# Mutating a minibinder against an Mrr domain-containing protein

The target is a restriction endonuclease type IV Mrr domain-containing protein from a Thermoproteota archaeon.

Target sequence: MREKGLKLIAVDQFEKLVSGDLSSIHPELVDYLREVGAIRDNQFFRVRAAIALVRIGVSVERTAKLLDWKGFESLCEEILNCHGYVTTKHLRFSFEGKRYEIDILAKSNGLILSIDCKRWSRVRRSSLFEAALLQMERTEALSRAIPRLNKFVLAQGKTSLVPMVICWVPGGAGIYRGIPIVPLHSFNSYLTEFDPMDANISRIELPWRVEFRTSFLS

Starting binder: MESSPSSSERREVIDFLFNLALPILMTGSDEDAEDLEALVDEIERVSGMTKEEIRRRLRREVRRIRRRR

Backbone model:
């Protein structure tokens, strides 16, 4: 059957599809992608390609990697904003001679979520676990650097700082060493039920109410 | 190897398609309308839901997210 043959070709040449290198893709697969509108005028339309691949039976987990979602961080931010968080993206700082970048910080009252957005990867638990451990390291560095950073205003109170990973693909969700790994598709529901006092979740307690300095947010 | 997936696999595909459609609806511009329509068409084909039911579900989820602030 044509669909079975197309699936095998698509899986075999999947990395070329991910990279957008269409020049060496099997003609039968190119013809199919043109028929469904995924290739037009030498442009590659990744949403239509994803529809085409799931239609012929390529797994959703693999197909999700095809999507170079330019709005992934912005969607995460919008979901957070809808839940009452004030957000800032791509916070860069240095501490003790090391440079760090945090994809999203999200603040609500005495809670700051320190978020790494893992847009795409092979769904291997070790890759997600490494991302979680790195996010904890970044969050620990941030906790120690906060008093020295111009981007924050410190007031009387307390703040809980929580490391978190958001991933594009559904595999690997859970809590790893107290660090939540949350798939994008369940992120809204996760925030609805999120309890910052959950004993299973890692957090760093800060002796200040931390606010974002709005005149320097960029 | 047939194109008739199990009930579990069908639900997984439907969820995937909804999860693609939602961010396009929330953050996409009017230029993304073709992608959204293609996703709605495919959800209809796989799920048997009418396009009106699909759009209502998407709009309901958007309102739910936005209402939480």
């Amino acid at each position: 059957m044509r669909e079975k043959g197309l699936k095998l070709i698509a899986v075999d040449q999947f990395e070329k599809l991910v990279s957008g290198d269409l020049s060496s893709i099997h003609p039968e697969l190119v013809d199919y992608l043109r028929e469904v509108g995924a290739i037009r005028d030498n442009q590659f339309f990744r949403v239509r390609a994803a529809i085409a691949l799931v239609r012929i039976g390529v797994s959703v987990e693999r197909t999700a990697k095809l999507l170079d979602w330019k709005g992934f961080e912005s969607l995460c931010e919008e979901i957070l904003n809808c839940h009452g968080y004030v957000t800032t993206k791509h916070l860069r700082f240095s501490f003790e001679g090391k440079r760090y970048e945090i994809d999203i910080l999200a603040k609500s009252n005495g809670l700051i979520l320190s978020i790494d957005c893992k847009r795409w990867s092979r769904v291997r638990r070790s890759s997600l676990f490494e991302a979680a451990l790195l996010q904890m390291e970044r969050t620990e560095a941030l906790s120690r650097a906060i008093p020295r950073l111009n981007k924050f205003v410190l007031a009387q109170g307390k703040t809980s700082l929580v490391p978190m990973v958001i991933c594009w693909v559904p595999g690997g969700a859970g809590i790893y060493r107290g660090i939540p790994i949350v798939p994008l598709h369940s992120f809204n529901s996760y925030l609805t039920e999120f309890d910052p006092m959950d004993a299973n979740i890692s957090r760093i307690e800060l002796p200040w109410r931390v606010e974002f300095r709005t005149s320097f947010l960029s | 190897m047939e194109s008739s997936p199990s009930s579990s696999e069908r639900r997984e595909v439907i969820d995937f398609l909804f999860n693609l459609a939602l961010p396009i609806l929330m953050t996409g511009s009017d230029e993304d309308a073709e992608d959204l329509e293609a996703l709605v068409d495919e959800i209809e084909r796989v799920s048997g839901m009418t396009k009106e039911e699909i759009r209502r579900r998407l709009r309901r989820e958007v309102r739910r997210i936005r209402r939480r602030r």

Every structure and binding outcome here comes from computation rather than experiment.

## Mutant 1

We begin with methionine in place of the binder's Pro23, a first-helix residue resting on target Leu75. The mutation is predicted to improve binding and gives us a new running best. Met23 reaches target Gly71, Phe72 and Trp168. Its flexible, nonpolar side chain probably fills this aromatic patch better, and removing proline may also steady the helix.

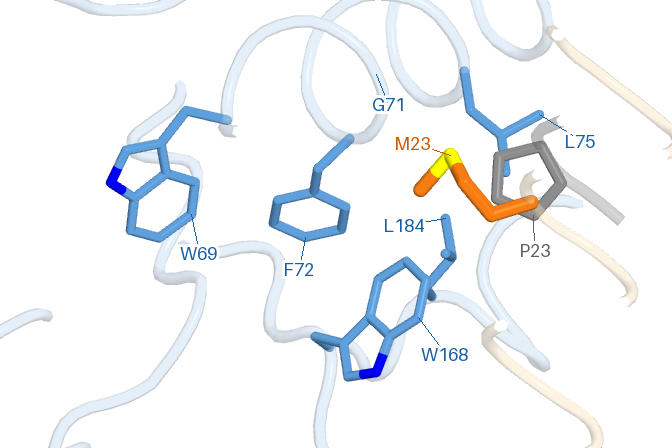
Methionine (orange) in place of Pro23 (gray), with target residues including Gly71, Phe72, Leu75 and Trp168 in blue. In every panel, a dashed line is a polar contact in that particular model; the text counts only contacts that most of the models share.

## Mutant 2

Next comes tyrosine in place of Glu42, a second-helix residue that touches target Ile51 and salt-bridges to Arg55, plus phenylalanine in place of Arg67, which has no steady contact. This variant is expected to lose much affinity and is dropped. Tyr42 meets the same partners but cannot pair charges, the likeliest cost. Phe67 finds no partner.

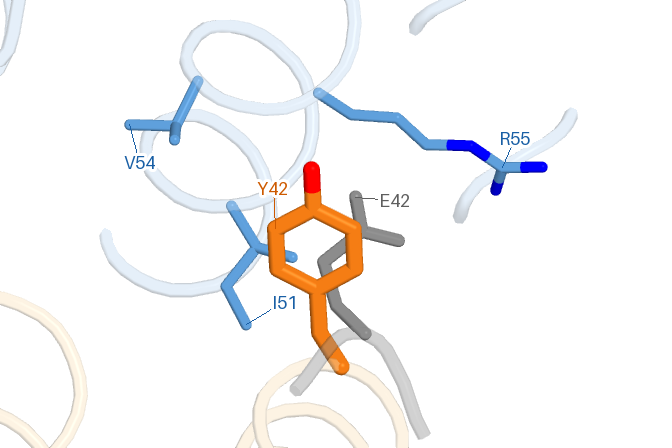
Tyrosine in place of Glu42, beside target Ile51, Val54 and Arg55.

## Mutant 3

This mutant has methionine in place of Ile24, lysine in place of Glu34, leucine in place of Ile65 and lysine in place of Arg68. On the target, Ile24 touches Val47, Glu34 pairs with Arg40 and Arg48, third-helix Ile65 meets Ile79 and Asn188, and Arg68 grazes Cys82.

It behaves as a weaker binder in the model and is set aside. Lys34 brings positive charge near target Arg40, a plausible penalty. Leu65 also loses target Asn188, and the binder's Arg66 loses its salt bridge to target Glu78.

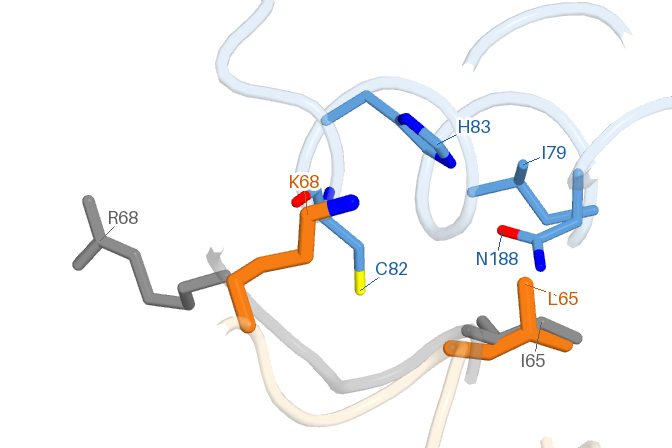
Leucine in place of Ile65 and lysine in place of Arg68 near target Ile79, Cys82, His83 and Asn188, with the old binder laid onto the new pose.

## Mutant 4

Here we have leucine in place of Val13, which sits against target Val54 and Val60, and glutamate in place of Arg45, whose positive charge lies near target Arg55. The mutant is predicted to underperform the running best badly and is discarded. Leu13 keeps both partners, while Glu45 gains none. The contacts don't explain the loss.

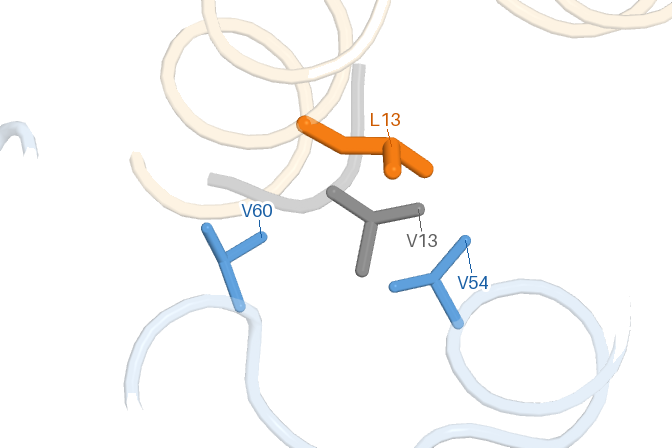
Leucine in place of Val13, beside target Val54 and Val60.

## Mutant 5

Leucine in place of Asn19, which touches target Trp168, accompanies asparagine in place of Arg66, the partner of target Glu78. The prediction flags a possible affinity loss, so neither stays. Leu19 adds target Leu184, but the Glu78 salt bridge goes and the binder's Met23 slips off Trp168, perhaps outweighing that addition.

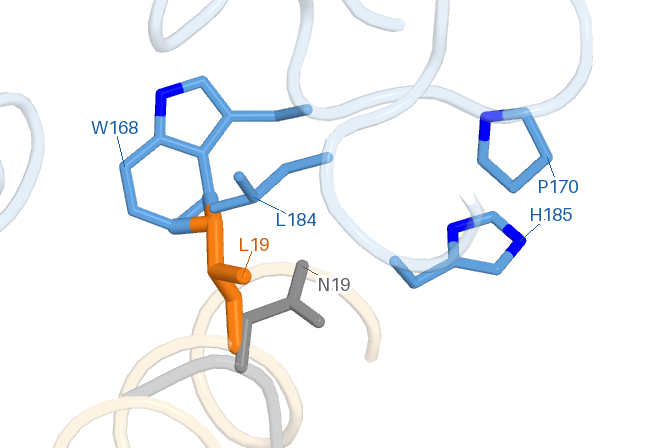
Leucine in place of Asn19, near target Trp168, Pro170, Leu184 and His185.

## Mutant 6

The sole mutation is glutamate in place of Asp30, a loop residue without a steady partner. Computed affinity stands about level with the running best, which we keep. Glu30 carries the same charge and likewise leaves the target alone.

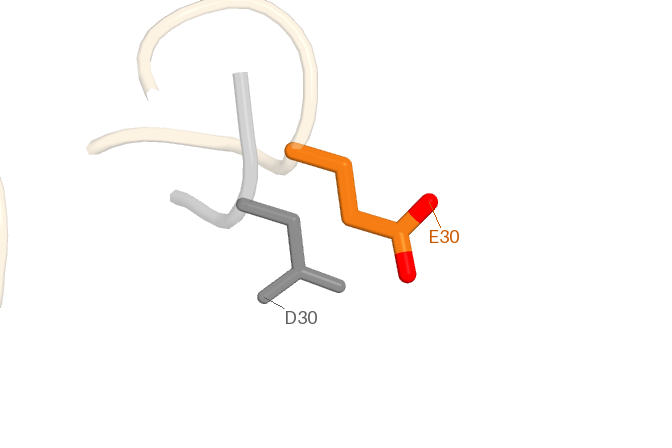
Glutamate in place of Asp30, with no target residue close enough to draw.

## Mutant 7

We combine glutamine in place of Glu12, aspartate in place of Phe16, asparagine in place of Glu34 and threonine in place of Ala38. Glu12 grazes target Val60 and Val123, while Phe16 lies among target Ala50, Val54, Val60, Thr63, Ala64 and Leu67. Glu34 pairs with target Arg40 and Arg48, and Ala38 touches the latter.

The set is predicted to impair binding severely and is dropped. No reliable bound arrangement emerges. I suspect the charge introduced into Phe16's nonpolar pocket, though nothing isolates it.

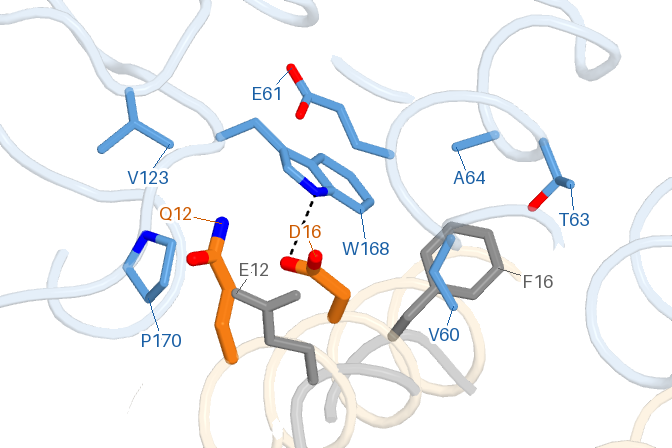
Aspartate in place of Phe16 and glutamine in place of Glu12, near target Val60, Glu61, Ala64 and Trp168.

## Mutant 8

This one carries serine in place of Met1, aspartate in place of Glu34, phenylalanine in place of Leu39 and lysine in place of Arg68. Met1 hydrogen-bonds to target Lys4 through backbone, Leu39 rests on target Val47 and Ile51, and Glu34 and Arg68 sit as before.

The variant is expected to lose affinity sharply and goes no further. The shorter Asp34 hardly reaches the target's arginines. Phe39 keeps its partners, but its bulk may shift the binder, whose Phe16 loses target Leu67.

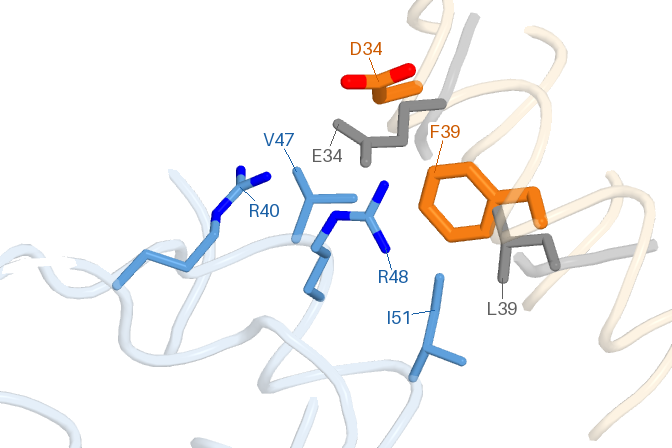
Phenylalanine in place of Leu39 and aspartate in place of Glu34, beside target Arg40, Val47, Arg48 and Ile51.

## Mutant 9

Along the first helix go arginine in place of Glu12, arginine in place of Asp15, isoleucine in place of Leu20 and valine in place of Thr27. On the target, Glu12 grazes Val60 and Val123, Asp15 touches Pro170, Leu20 meets Leu67, and Thr27 brushes Gly71 and Leu75.

The variant behaves as an improved binder in the model and becomes the running best. Arg12 salt-bridges to target Glu61, and Arg15 adds target His185. Ile20 adds target Val47 and Trp168, while Val27 settles on target Ser74, Leu75 and Glu78. Charge matching and fuller packing may both help, but the credit cannot be divided.

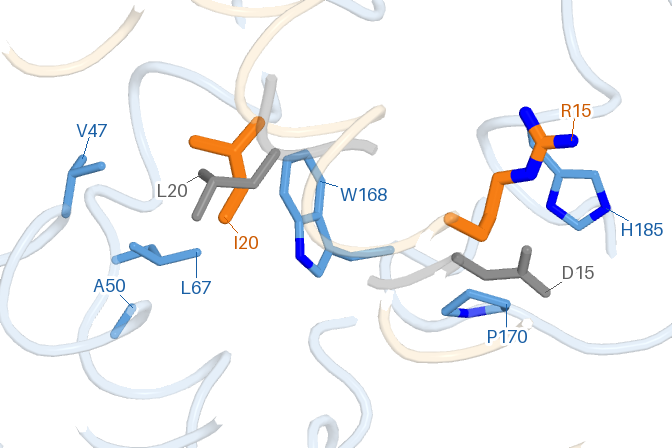
Isoleucine in place of Leu20 and arginine in place of Asp15, with target Val47, Leu67, Trp168, Pro170 and His185.

## Mutant 10

Now we have arginine in place of Ile20, proline in place of Asp35, tyrosine in place of Arg66 and glycine in place of Arg69. Ile20 holds the contacts just described, and Asp35 touches target Val47 and pairs with Arg48. Arg66 skims target Glu78 and Cys82, whose backbone hydrogen-bonds to that of the binder's Arg69.

The mutant falls far short of the running best in the prediction and is discarded. Its placement is uncertain. A charge among nonpolar residues and a proline in the second helix are both plausible causes.

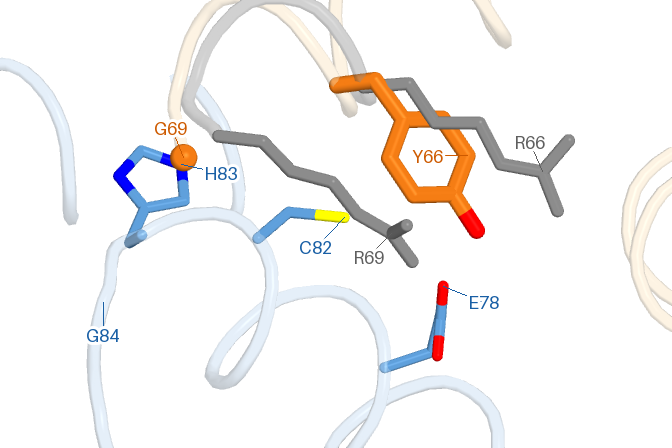
Tyrosine in place of Arg66 and glycine in place of Arg69 near target Glu78, Cys82 and His83, with the mutant laid onto the earlier pose.

## Mutant 11

Alanine in place of Ser3 alters an N-terminal residue with no steady contact. The prediction suggests little effect on affinity, and Ser3 stays. Ala3 does not engage the target either.

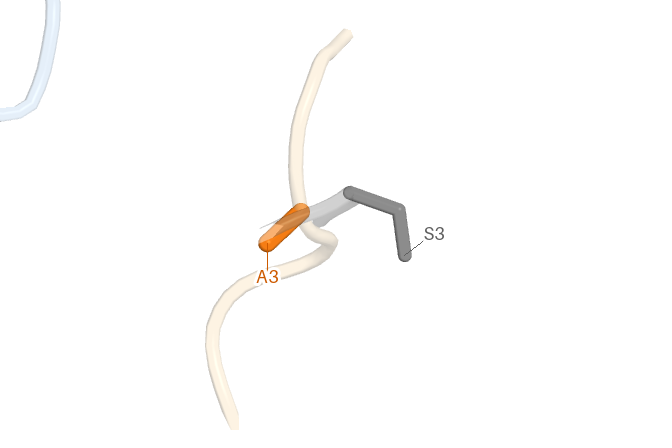
Alanine in place of Ser3, with no target residue near enough to show.

## Mutant 12

Valine in place of Phe16, whose pocket now includes target Trp168, comes with tyrosine in place of Arg68, which now touches target Cys82, His83 and Thr192. Predicted affinity stands below the running best, so both are dropped. Tyr68 gains a hydrogen bond to target Thr192, but Val16 reaches only target Val60 and Val169, probably leaving the pocket underfilled.

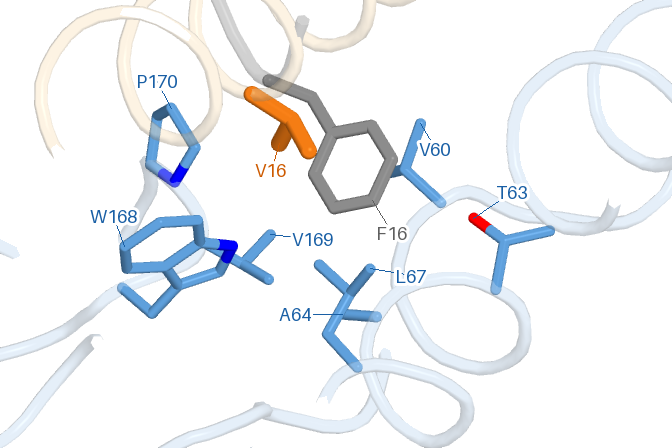
Valine in place of Phe16, among target Val60, Ala64, Leu67, Trp168 and Val169.

## Mutant 13

Next are methionine in place of Arg12, the partner of target Glu61, and glutamate in place of Leu39, which covers target Val47 and Ile51. Together they are predicted to impair binding greatly and are not kept. The model cannot place this binder convincingly. Losing a salt bridge and pushing a charge against nonpolar surface could each contribute.

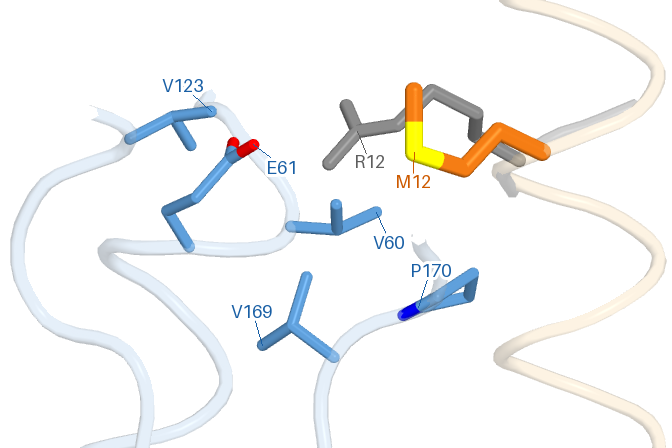
Methionine in place of Arg12 near target Val60, Glu61 and Pro170, with the mutant laid onto the earlier pose.

## Mutant 14

This mutant pairs alanine in place of Asn19, which touches target Trp168 and Leu184, with glutamine in place of Arg68, still against target Cys82, His83 and Thr192. It is expected to keep roughly the affinity of the running best, which stays. Ala19 loses its contacts, while Gln68 hydrogen-bonds to target Thr192. Either both positions are tolerant or the effects cancel.

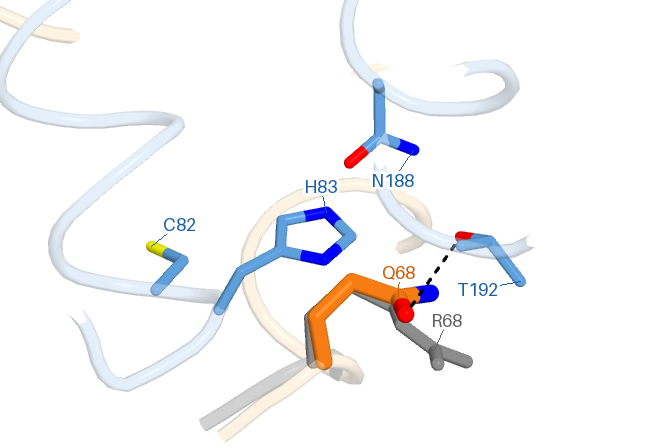
Glutamine in place of Arg68, beside target Cys82, His83 and Thr192.

## Mutant 15

We try tyrosine in place of Ser29, a loop residue with no steady partner, and serine in place of Arg64, which brushes target Asn188. The variant behaves as a stronger binder in the model and takes over as running best.

Tyr29 lies against target Val47, Leu67, Asp68 and Gly71 and hydrogen-bonds to the Asp68 backbone. Ser64 hydrogen-bonds to target Asn188, and the binder's Glu31 engages target Phe45 and Arg46. Recruiting the loop seems a likely benefit, though neither mutation is tested alone.

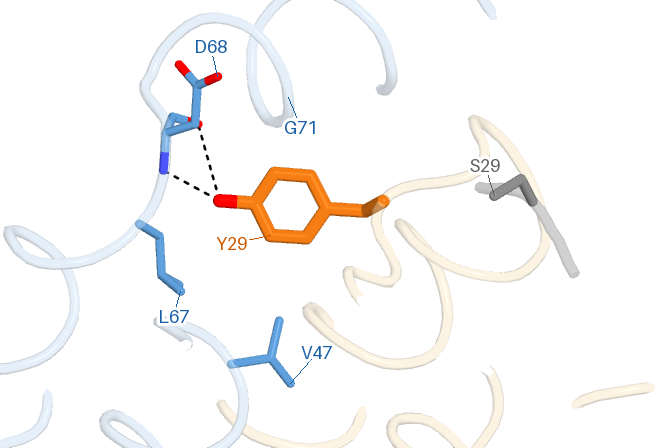
Tyrosine in place of Ser29 beside target Val47, Leu67, Asp68 and Gly71, with the old binder laid onto the new pose.

## Mutant 16

Arginine in place of Phe16 changes only the residue in the pocket running from target Ala50 to Trp168. This binder is predicted to underperform the running best by a wide margin and is dropped. No trustworthy complex forms in the model. Taken with the aspartate and valine mutants, this suggests the pocket needs nonpolar bulk.

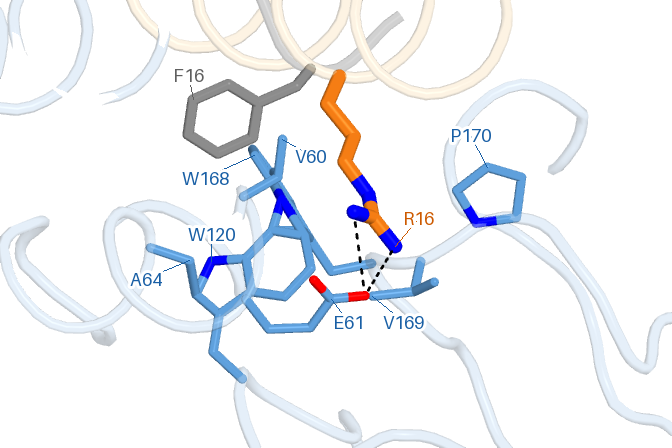
Arginine in place of Phe16, near target Val60, Glu61, Ala64 and Trp168.

## Mutant 17

Here are tryptophan in place of Arg12, arginine in place of Val13, phenylalanine in place of Met26 and leucine in place of Glu42. On the target, Arg12 pairs with Glu61, Val13 touches Val54 and Val60, Met26 meets Leu75 and Glu78, and Glu42 lies on Ile51 and pairs with Arg55.

The prediction flags a possible large affinity loss, and the set is discarded. Trp12 and Leu42 find nonpolar contacts but forfeit their salt bridges, and Arg13 loses target Val54. Phe26 keeps the same partners. The extra packing apparently cannot compensate.

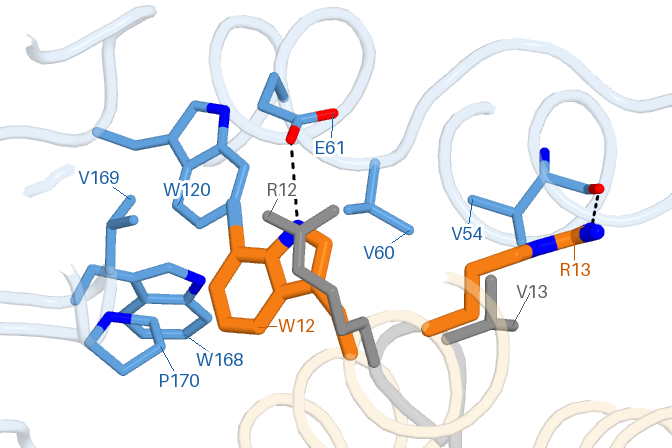
Tryptophan in place of Arg12 and arginine in place of Val13, near target Val54, Val60, Glu61 and Pro170.

## Mutant 18

Leucine in place of Asp35 alters a residue that touches target Val47 and salt-bridges to Arg48. Computed affinity stands below the running best, so Asp35 stays. Leu35 keeps Val47 but cannot pair with Arg48, and the binder's Phe16, Ile20 and Met23 also shed contacts. The charge probably helps seat the binder.

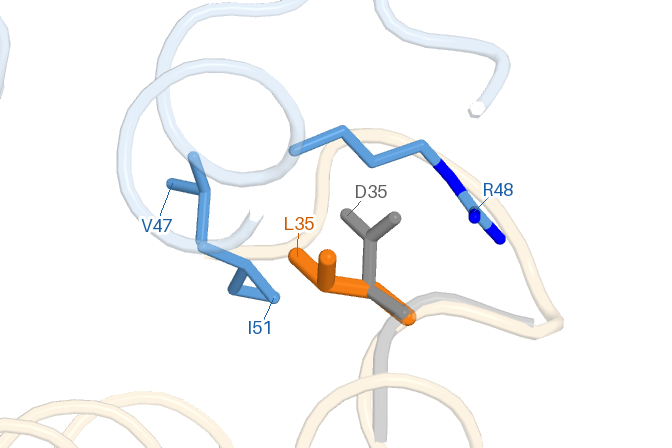
Leucine in place of Asp35, beside target Val47, Arg48 and Ile51.

## What the target wants

The best design overall is mutant 15, which accumulates Arg12, Arg15, Ile20, Met23, Val27, Tyr29 and Ser64. It is predicted to bind far better than the starting binder, with a confidently modelled interface.

Final binder: MESSPSSSERRRVIRFLFNIALMILMVGYDEDAEDLEALVDEIERVSGMTKEEIRRRLRREVRSIRRRR

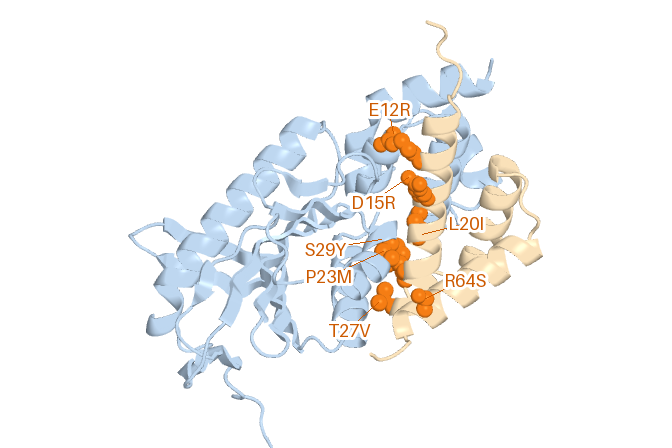
The final complex, with the target pale blue, the binder pale orange and side chains that differ from the start as orange spheres.

The predictions favor a nonpolar face on the binder's first helix. Phe16 fills the broad pocket around target Val54, Val60 and Leu67, flanked by the binder's Val13 and Ile20, while Met23 reaches target Phe72 and Trp168. Binder Leu39 covers target Val47 and Ile51, and aromatic Tyr29 extends the interface from the loop.

Around this core they favor complementary charge: binder Arg12 for target Glu61, and acidic residues at binder positions 34, 35 and 42 for target Arg48 and Arg55. Small, polar Ser64 appears to suit target Asn188, while binder positions 3 and 30 tolerate conservative changes.

They argue against shrinking Phe16, putting charges into the core, or trading salt bridges for hydrophobic bulk. Only the preferences for Met23, Phe16 and Asp35 are backed by single mutations; the other interface preferences are inferred from combined mutants and modelled contacts.